# Mutations at the interface of a nanobody with sulfurtransferase TusA

The binder covers a surface of sulfurtransferase TusA formed by two helices and an adjoining loop. One helix presents hydrophobic side chains alongside lysines, while the other mixes polar, acidic and aromatic residues. The binder is a 113-residue nanobody that meets this surface with all three CDR loops. All structures and binding effects described here are computed, not measured.

Target: MSVTPNQTLDARNMSCPMPVLKTKKAMKGMEIGHVLEIIATDPGSMKDMASFCRTTGQELISSEEKSDKTYRFLIKKNK

Starting design: QVQLVESGGGLVQPGRSLRLSCAASGYDDIILLTAWYRQAPGKQRELVASIHIFYPDKYADSVKGRFTISRDNGKNTVYLQMNSLKPEDTAVYYCNVDLEGYWGQGTQVTVSS

Predicted starting complex, target first:
């Protein structure tokens, strides 16, 4: 099932916790119901994005490790 | 708007302790990272300690074992417990949240005989 993001954040070549900090900042400016795509390279981002969504009440639509060792997240702003 | 208020500084003798507080107000979102920095006259501001919601606390090598960062369970207040203070800890101490570009006035810590 395909979801088209409303905004994309490039967090490649950033070490944790930078991707999740930038995700928080990007989502603050987004409308409720919009979807943020995040592309990261630090594998710790998988845990960080899950924890961020759980803690803040946002919806983690997908969390995927790509074959090129990048990580792609789709997060819907619920709040 | 967002305000950071550092407090708890003072003049103390070497070997004594102080507890600094960082209160953040007007910040309407969850704080992921709070960090204490210090700046002595003529020097660059340096990281002292940080507390992150998802990661272990971090400390500068010069303060490990002497300083402890902690967070109030009610949130928005972060503490720096400074034990076994040395003259080289003398500085203005600042807190910062989520690596934002705004800073408070800081709180002066002076360790002197």

Numbering is sequential along each chain and follows no antibody scheme. Residues belong to the binder unless identified as the target's. Each mutant is built on, and compared with, the working design, meaning the best one up to that point.

## 1. I30L/L33F/H52F

In CDR1, the backbone of I30 hydrogen-bonds to target K24, and L33 rests against target L21. H52 in CDR2 contacts target P17. Predicted binding is greatly improved, and this mutant becomes the working design.

L30 keeps the backbone bond, F33 spans target P17 and L21, and F52 reaches target C16, P17, V20 and D48. Nearby, L32 trades target V20 for target F52. The phenyl rings plausibly cover the nonpolar patch more fully, although no single mutation can be credited.

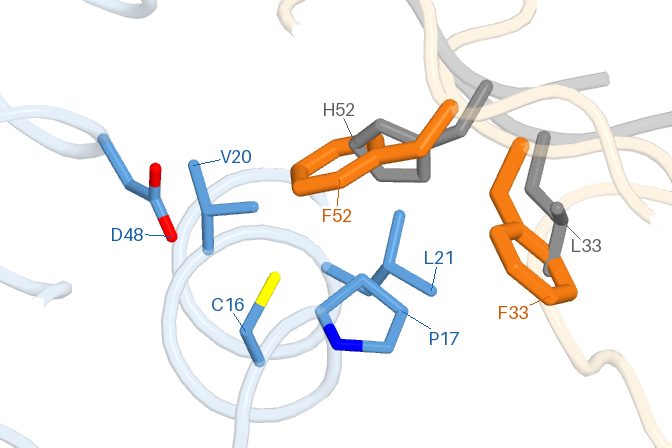
H52F and L33F beside target C16, P17, V20, L21 and D48, with old side chains in gray, new ones in orange and target residues in blue. Dashes in these pictures mark polar contacts in a single prediction; the description keeps to bonds found in a majority of the models.

## 2. Y55F

Y55 in CDR2 lies against target C16 and D48 and hydrogen-bonds to the latter. Removing its hydroxyl is computed to be strongly unfavorable.

F55 has no persistent contact, and neighboring F54 loses target S51 and F52, although I53 picks up target S51. The hydrogen bond probably holds the ring in place and helps position the loop.

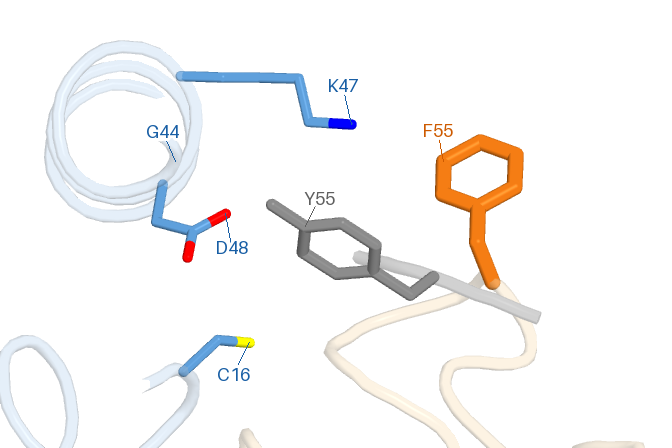
Y55F with target C16, G44, K47 and D48.

## 3. D98G

D98 in CDR3 contacts target L21 and forms a salt bridge with target K24. With glycine here, predicted binding is sharply reduced.

G98 only grazes target L21. D29 now pairs with target K24, but this apparently cannot replace an aspartate that supplies both charge and packing.

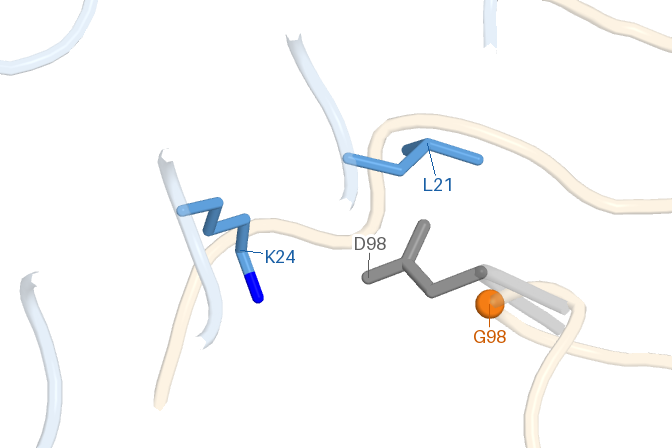
D98G with target L21 and K24.

## 4. F54G

The ring of F54 in CDR2 sits on target S51 and F52. Its removal brings a large reduction in predicted binding.

G54 makes no lasting contact, and Y55 exchanges target C16 for target K47. Lost aromatic packing is the likely cause, perhaps compounded by the flexibility of glycine.

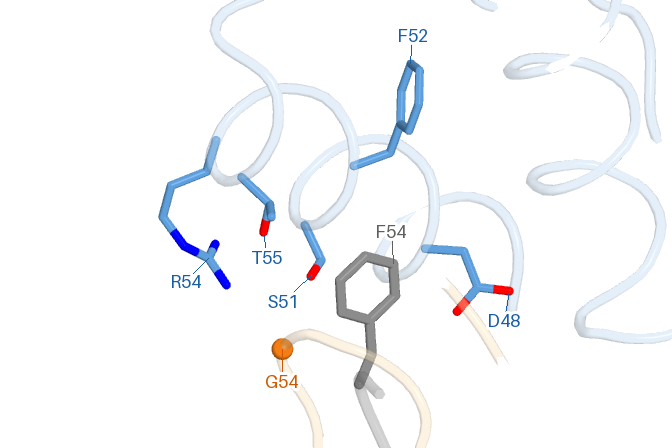
F54G with target D48, S51, F52, R54 and T55.

## 5. L32N/F52V/D98Y

This mutant alters every CDR. L32 contacts target L21, K24 and F52; binder F52 covers target C16, P17, V20 and D48; and D98 meets target L21 and K24. The combination is computed to be highly unfavorable.

The binder can no longer be placed reliably, so new contacts cannot be assigned. A hydrophobic residue turns polar, a ring is lost and a charge disappears, and any of these could contribute.

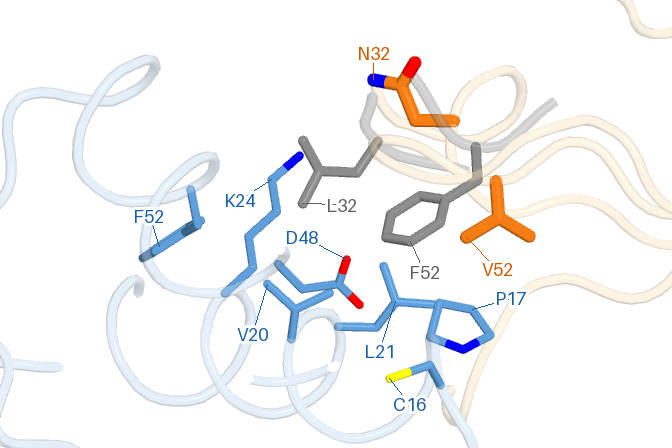
F52V and L32N with target C16, P17, V20, L21, K24, D48 and F52.

## 6. I31V/L32A/L99N

I31 only brushes target K24, whereas L32 lies against target L21, K24 and F52. L99 in CDR3 contacts target M18 and L21. Predicted binding is much reduced.

V31 remains marginal, A32 scarcely reaches the target, and N99 retains only target L21. F33 also loses target L21, and F54 loses target S51 and F52. Thinner hydrophobic packing seems to loosen the wider interface, though the individual effects are not separated.

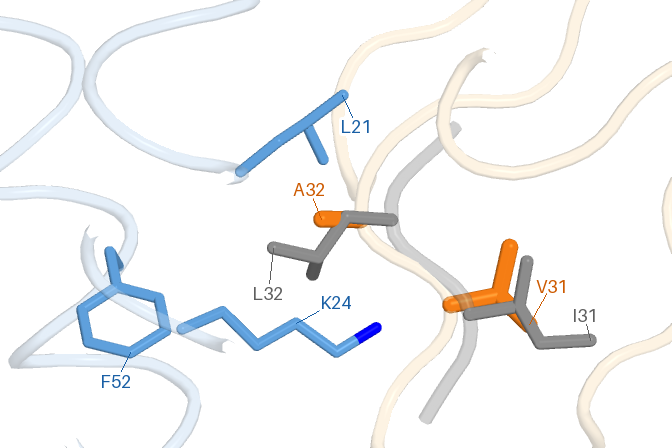
L32A and I31V with target L21, K24 and F52.

## 7. L32G

Here L32, which links target L21 and K24 on one helix to target F52 on the other, is changed alone. The mutation is computed to be very unfavorable.

No dependable binding arrangement emerges. Together with the asparagine and alanine mutants, this suggests that the position needs a substantial nonpolar side chain between the helices.

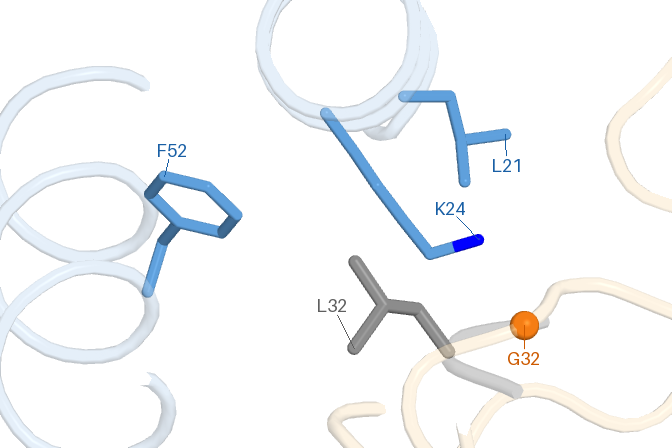
L32G with target L21, K24 and F52.

## 8. G101D

G101 in CDR3 has no sustained contact with the target. Predicted binding is improved by aspartate, and G101D is carried into the working design.

D101 also stays clear of the target, so contacts do not explain the gain. A less flexible loop or long-range attraction to the target's lysines is possible, but neither is established.

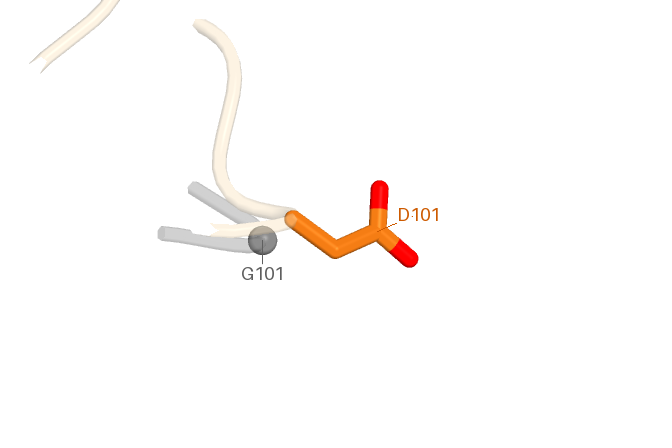
G101D, with no target residue close enough to be drawn.

## 9. F54D

In the working design, F54 contacts target S51, F52 and T55. Replacing it with aspartate reduces predicted binding.

D54 hydrogen-bonds to target S51 and forms a salt bridge with target R54. Y55 gains a bond to the backbone of target K47 but loses target C16. The new polar interactions, which must compete with water, appear to be worth less than the ring's packing.

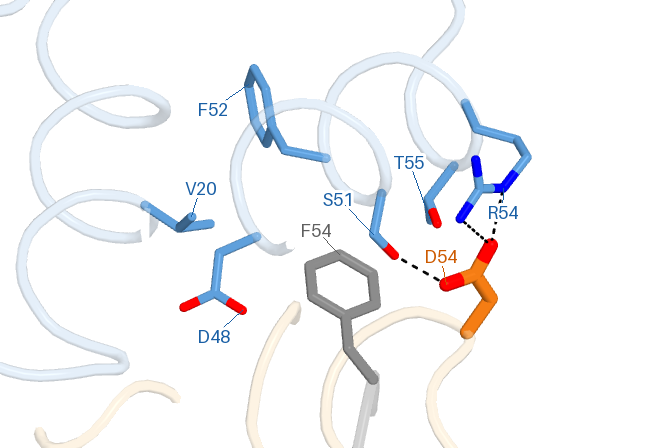
F54D with target V20, D48, S51, F52, R54 and T55.

## 10. F54L/D98R/L99I

F54 rests on target S51, F52 and T55, while D98 contacts target L21 and pairs with target K24. L99 touches target P17, M18 and L21. Predicted binding is severely reduced.

The modelled complex is too uncertain to define contacts. Arginine could repel the lysine that aspartate attracted, but the altered shapes at positions 54 and 99 may matter too.

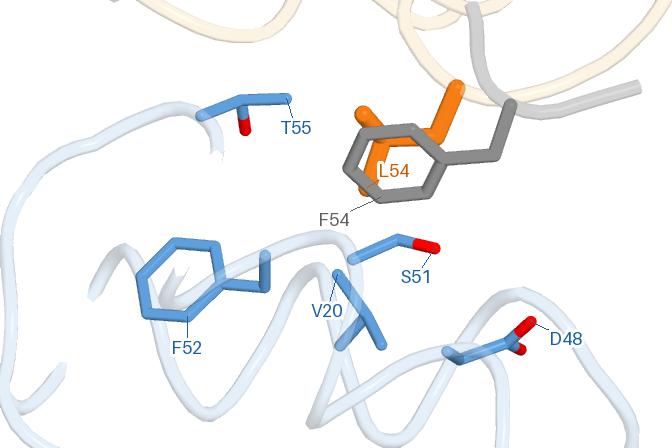
F54L with target V20, D48, S51, F52 and T55.

## 11. Y27D/D29E/D98R

In CDR1, Y27 hydrogen-bonds to target K24, and D29 forms a salt bridge with target K28. D98 engages target L21 and K24. Together the mutations are computed to be unfavorable.

The binder shifts on the target. R98 contacts target P17 and pairs with target D48, E29 contacts target L21 and pairs with target K24, and D27 skims target M18. D28 loses its salt bridge to target K28, and both L30 and L32 lose target K24. The charges find new partners, seemingly at the cost of a better original fit.

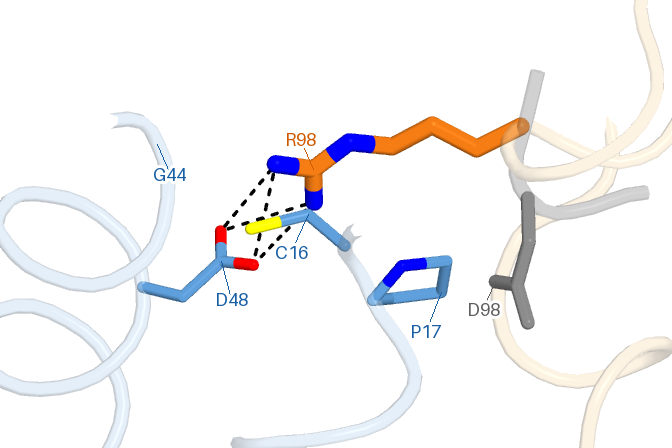
D98R with target C16, P17, G44 and D48, the old binder being superimposed on the new pose.

## 12. D29E/L99A

D29 lies against target K28 and forms a salt bridge with it, and L99 touches target P17, M18 and L21. Predicted binding is improved, and the working design takes on both mutations.

E29 contacts and pairs with both target K24 and K28, while D28 gives up its bridge to target K28. A99 touches only target M18. The longer reach of glutamate may help, or alanine may relieve crowding; this mutant cannot distinguish the two.

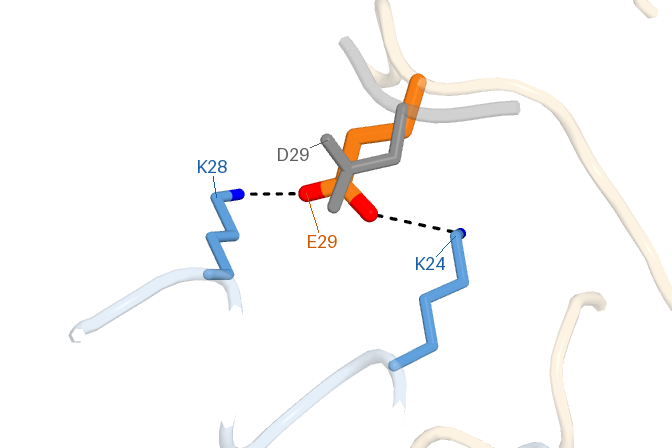
D29E with target K24 and K28.

## 13. E29Q/L30W

E29 bridges target K24 and K28, and L30 binds target K24 through its backbone. This pair of mutations reduces predicted binding.

W30 keeps the backbone bond and adds contact with target T55 and T56. However, Q29 disengages and Y27 loses its hydrogen bond to target K24. Either the missing charge or a displacement of CDR1 by the bulky indole could be responsible.

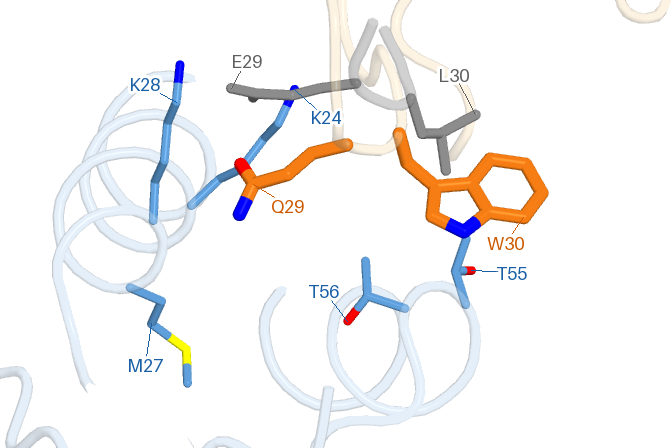
L30W and E29Q with target K24, M27, K28, T55 and T56.

## 14. F54E

F54, seated on target S51, F52 and T55, is replaced by the longer acidic residue. The change is computed to be strongly unfavorable.

E54 forms a salt bridge with target R54, but L32 loses target L21, Y55 loses target C16 and A99 loses target M18. As with aspartate, an ion pair seems a poor substitute for a ring that may also steady the rest of the interface.

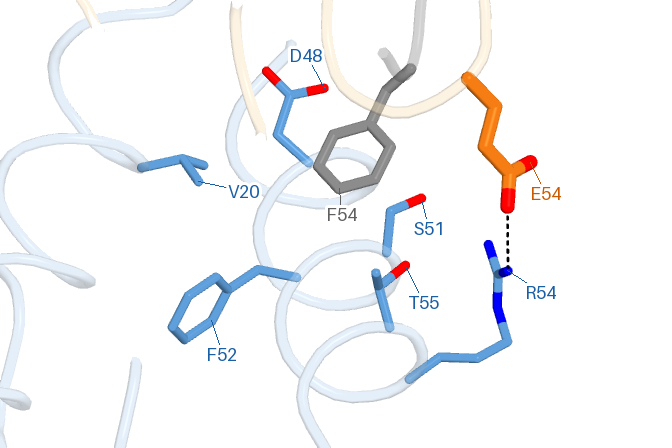
F54E with target V20, D48, S51, F52, R54 and T55.

## 15. D98Y

D98, which contacts target L21 and pairs with target K24, now becomes tyrosine with no accompanying mutation. Predicted binding is greatly reduced.

The binder's placement becomes unreliable. Glycine, arginine and tyrosine differ widely in size but all lack a negative charge, which points to the salt bridge as the likely requirement.

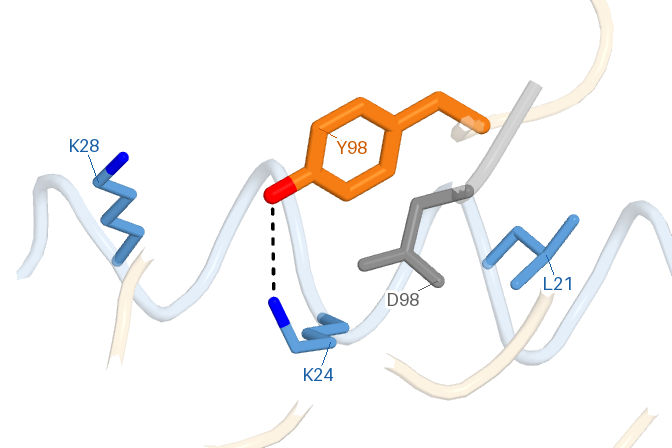
D98Y with target L21, K24 and K28.

## 16. E29Q

This mutant alters only E29, removing the charge that pairs with target K24 and K28. Predicted binding is essentially unchanged, and the working design keeps E29.

Q29 still lies against both lysines, without salt bridges. The charge therefore appears dispensable, which suggests that the reduction in mutant 13 comes from L30W, alone or in concert with E29Q.

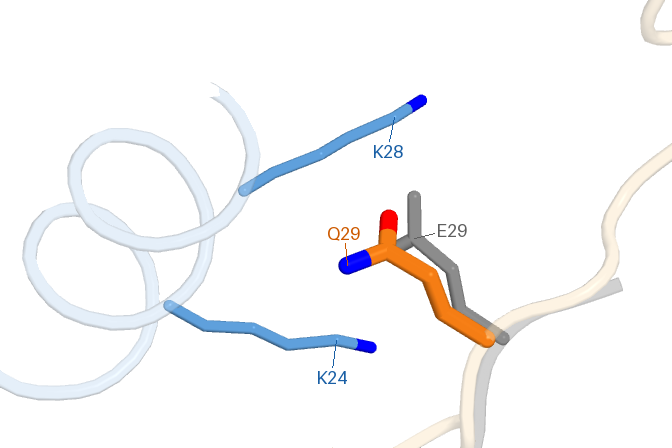
E29Q with target K24 and K28.

## 17. A99I

A99 contacts only target M18. Enlarging it to isoleucine is computed to be unfavorable.

I99 reaches target M18 and L21, but neighboring D98 loses its contact with target L21. The branched side chain may crowd the aspartate out of its preferred position, consistent with the earlier gain in the mutant containing L99A.

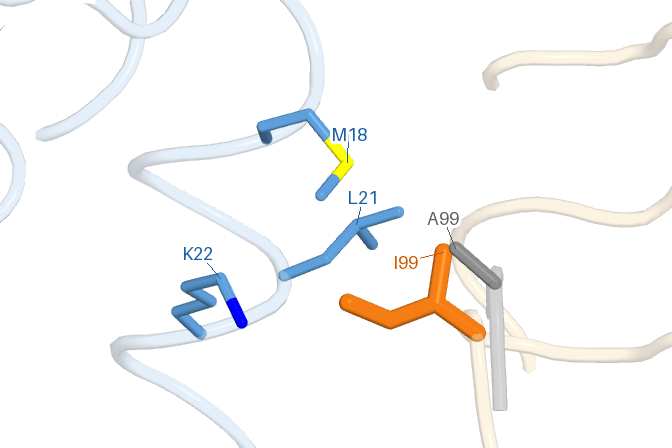
A99I with target M18, L21 and K22.

## 18. Y27D/F52S

Y27 hydrogen-bonds to target K24, and binder F52 covers target C16, P17 and V20. A large reduction in predicted binding follows their replacement.

Neither D27 nor S52 holds a contact. F54 leaves target F52 and T55 for target V20, and Y55 picks up target P17. These rings may be shifting toward the patch vacated by binder F52, although the loss of Y27 could also contribute to the outcome.

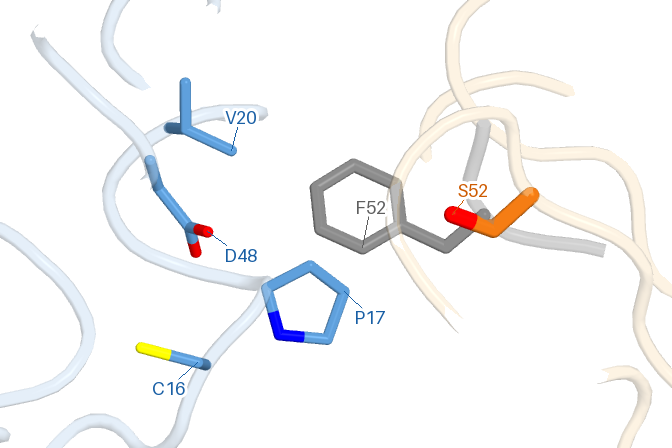
F52S with target C16, P17, V20 and D48.

## 19. L32F/Y55W/E100L

L32 contacts target L21, K24 and F52, and Y55 touches target C16 and hydrogen-bonds to target D48. E100 in CDR3 forms a salt bridge with target K25. Predicted binding is reduced.

F32 trades target L21 for target V20, W55 preserves the tyrosine's contacts and hydrogen bond, and L100 does not engage the target. The lost salt bridge is a plausible cause, but a poorer fit of either larger ring cannot be excluded.

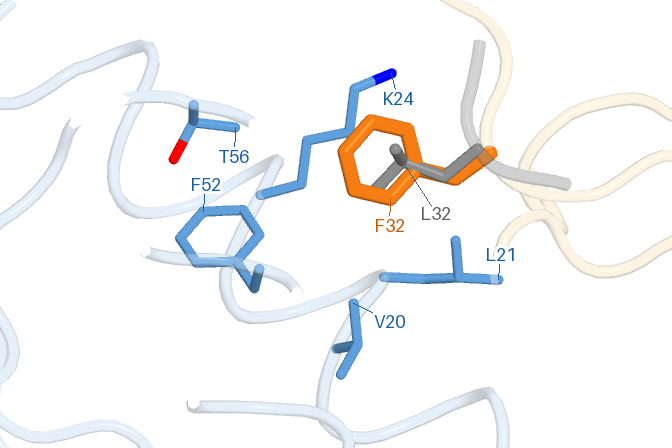
L32F with target V20, L21, K24, F52 and T56.

## Final design and the preferences of the TusA surface

The best design overall is mutant 12, which carries D29E/I30L/L33F/H52F/L99A/G101D. Its interface is modelled with confidence, and its predicted binding is greatly improved over the start.

Final design: QVQLVESGGGLVQPGRSLRLSCAASGYDELILFTAWYRQAPGKQRELVASIFIFYPDKYADSVKGRFTISRDNGKNTVYLQMNSLKPEDTAVYYCNVDAEDYWGQGTQVTVSS

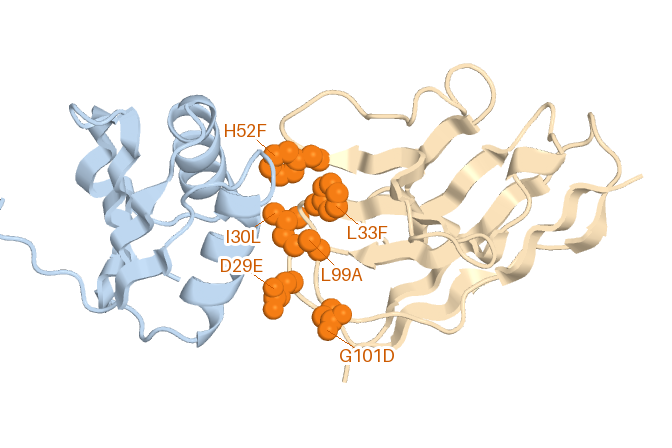
The final complex, with the target in pale blue, the binder in pale orange and side chains that differ from the start as orange spheres.

The predictions favor a nonpolar center held by specific polar contacts. Single mutations most clearly support leucine at 32 between the helices, phenylalanine at 54 over target S51, F52 and T55, tyrosine at 55 donating a hydrogen bond to target D48, and aspartate at 98 paired with target K24. Phenylalanines at 33 and 52 over the patch around target P17 are also favored, though tested only in combinations.

At the lysine-rich edge, the favored design keeps Y27 and the backbone of L30 bonded to target K24, and E100 paired with target K25, but their separate contributions are unresolved. Position 29 accepts glutamate or glutamine, position 99 prefers alanine to isoleucine, and aspartate at 101 helps without direct contact.

The predictions argue against shrinking L32, removing the hydrogen-bond donor at 55, losing the acid at 98, or trading the ring at 54 for glycine or a salt bridge to target R54. They also disfavor added bulk at 99 and probably at 30, where new contacts come at the expense of a neighbor's.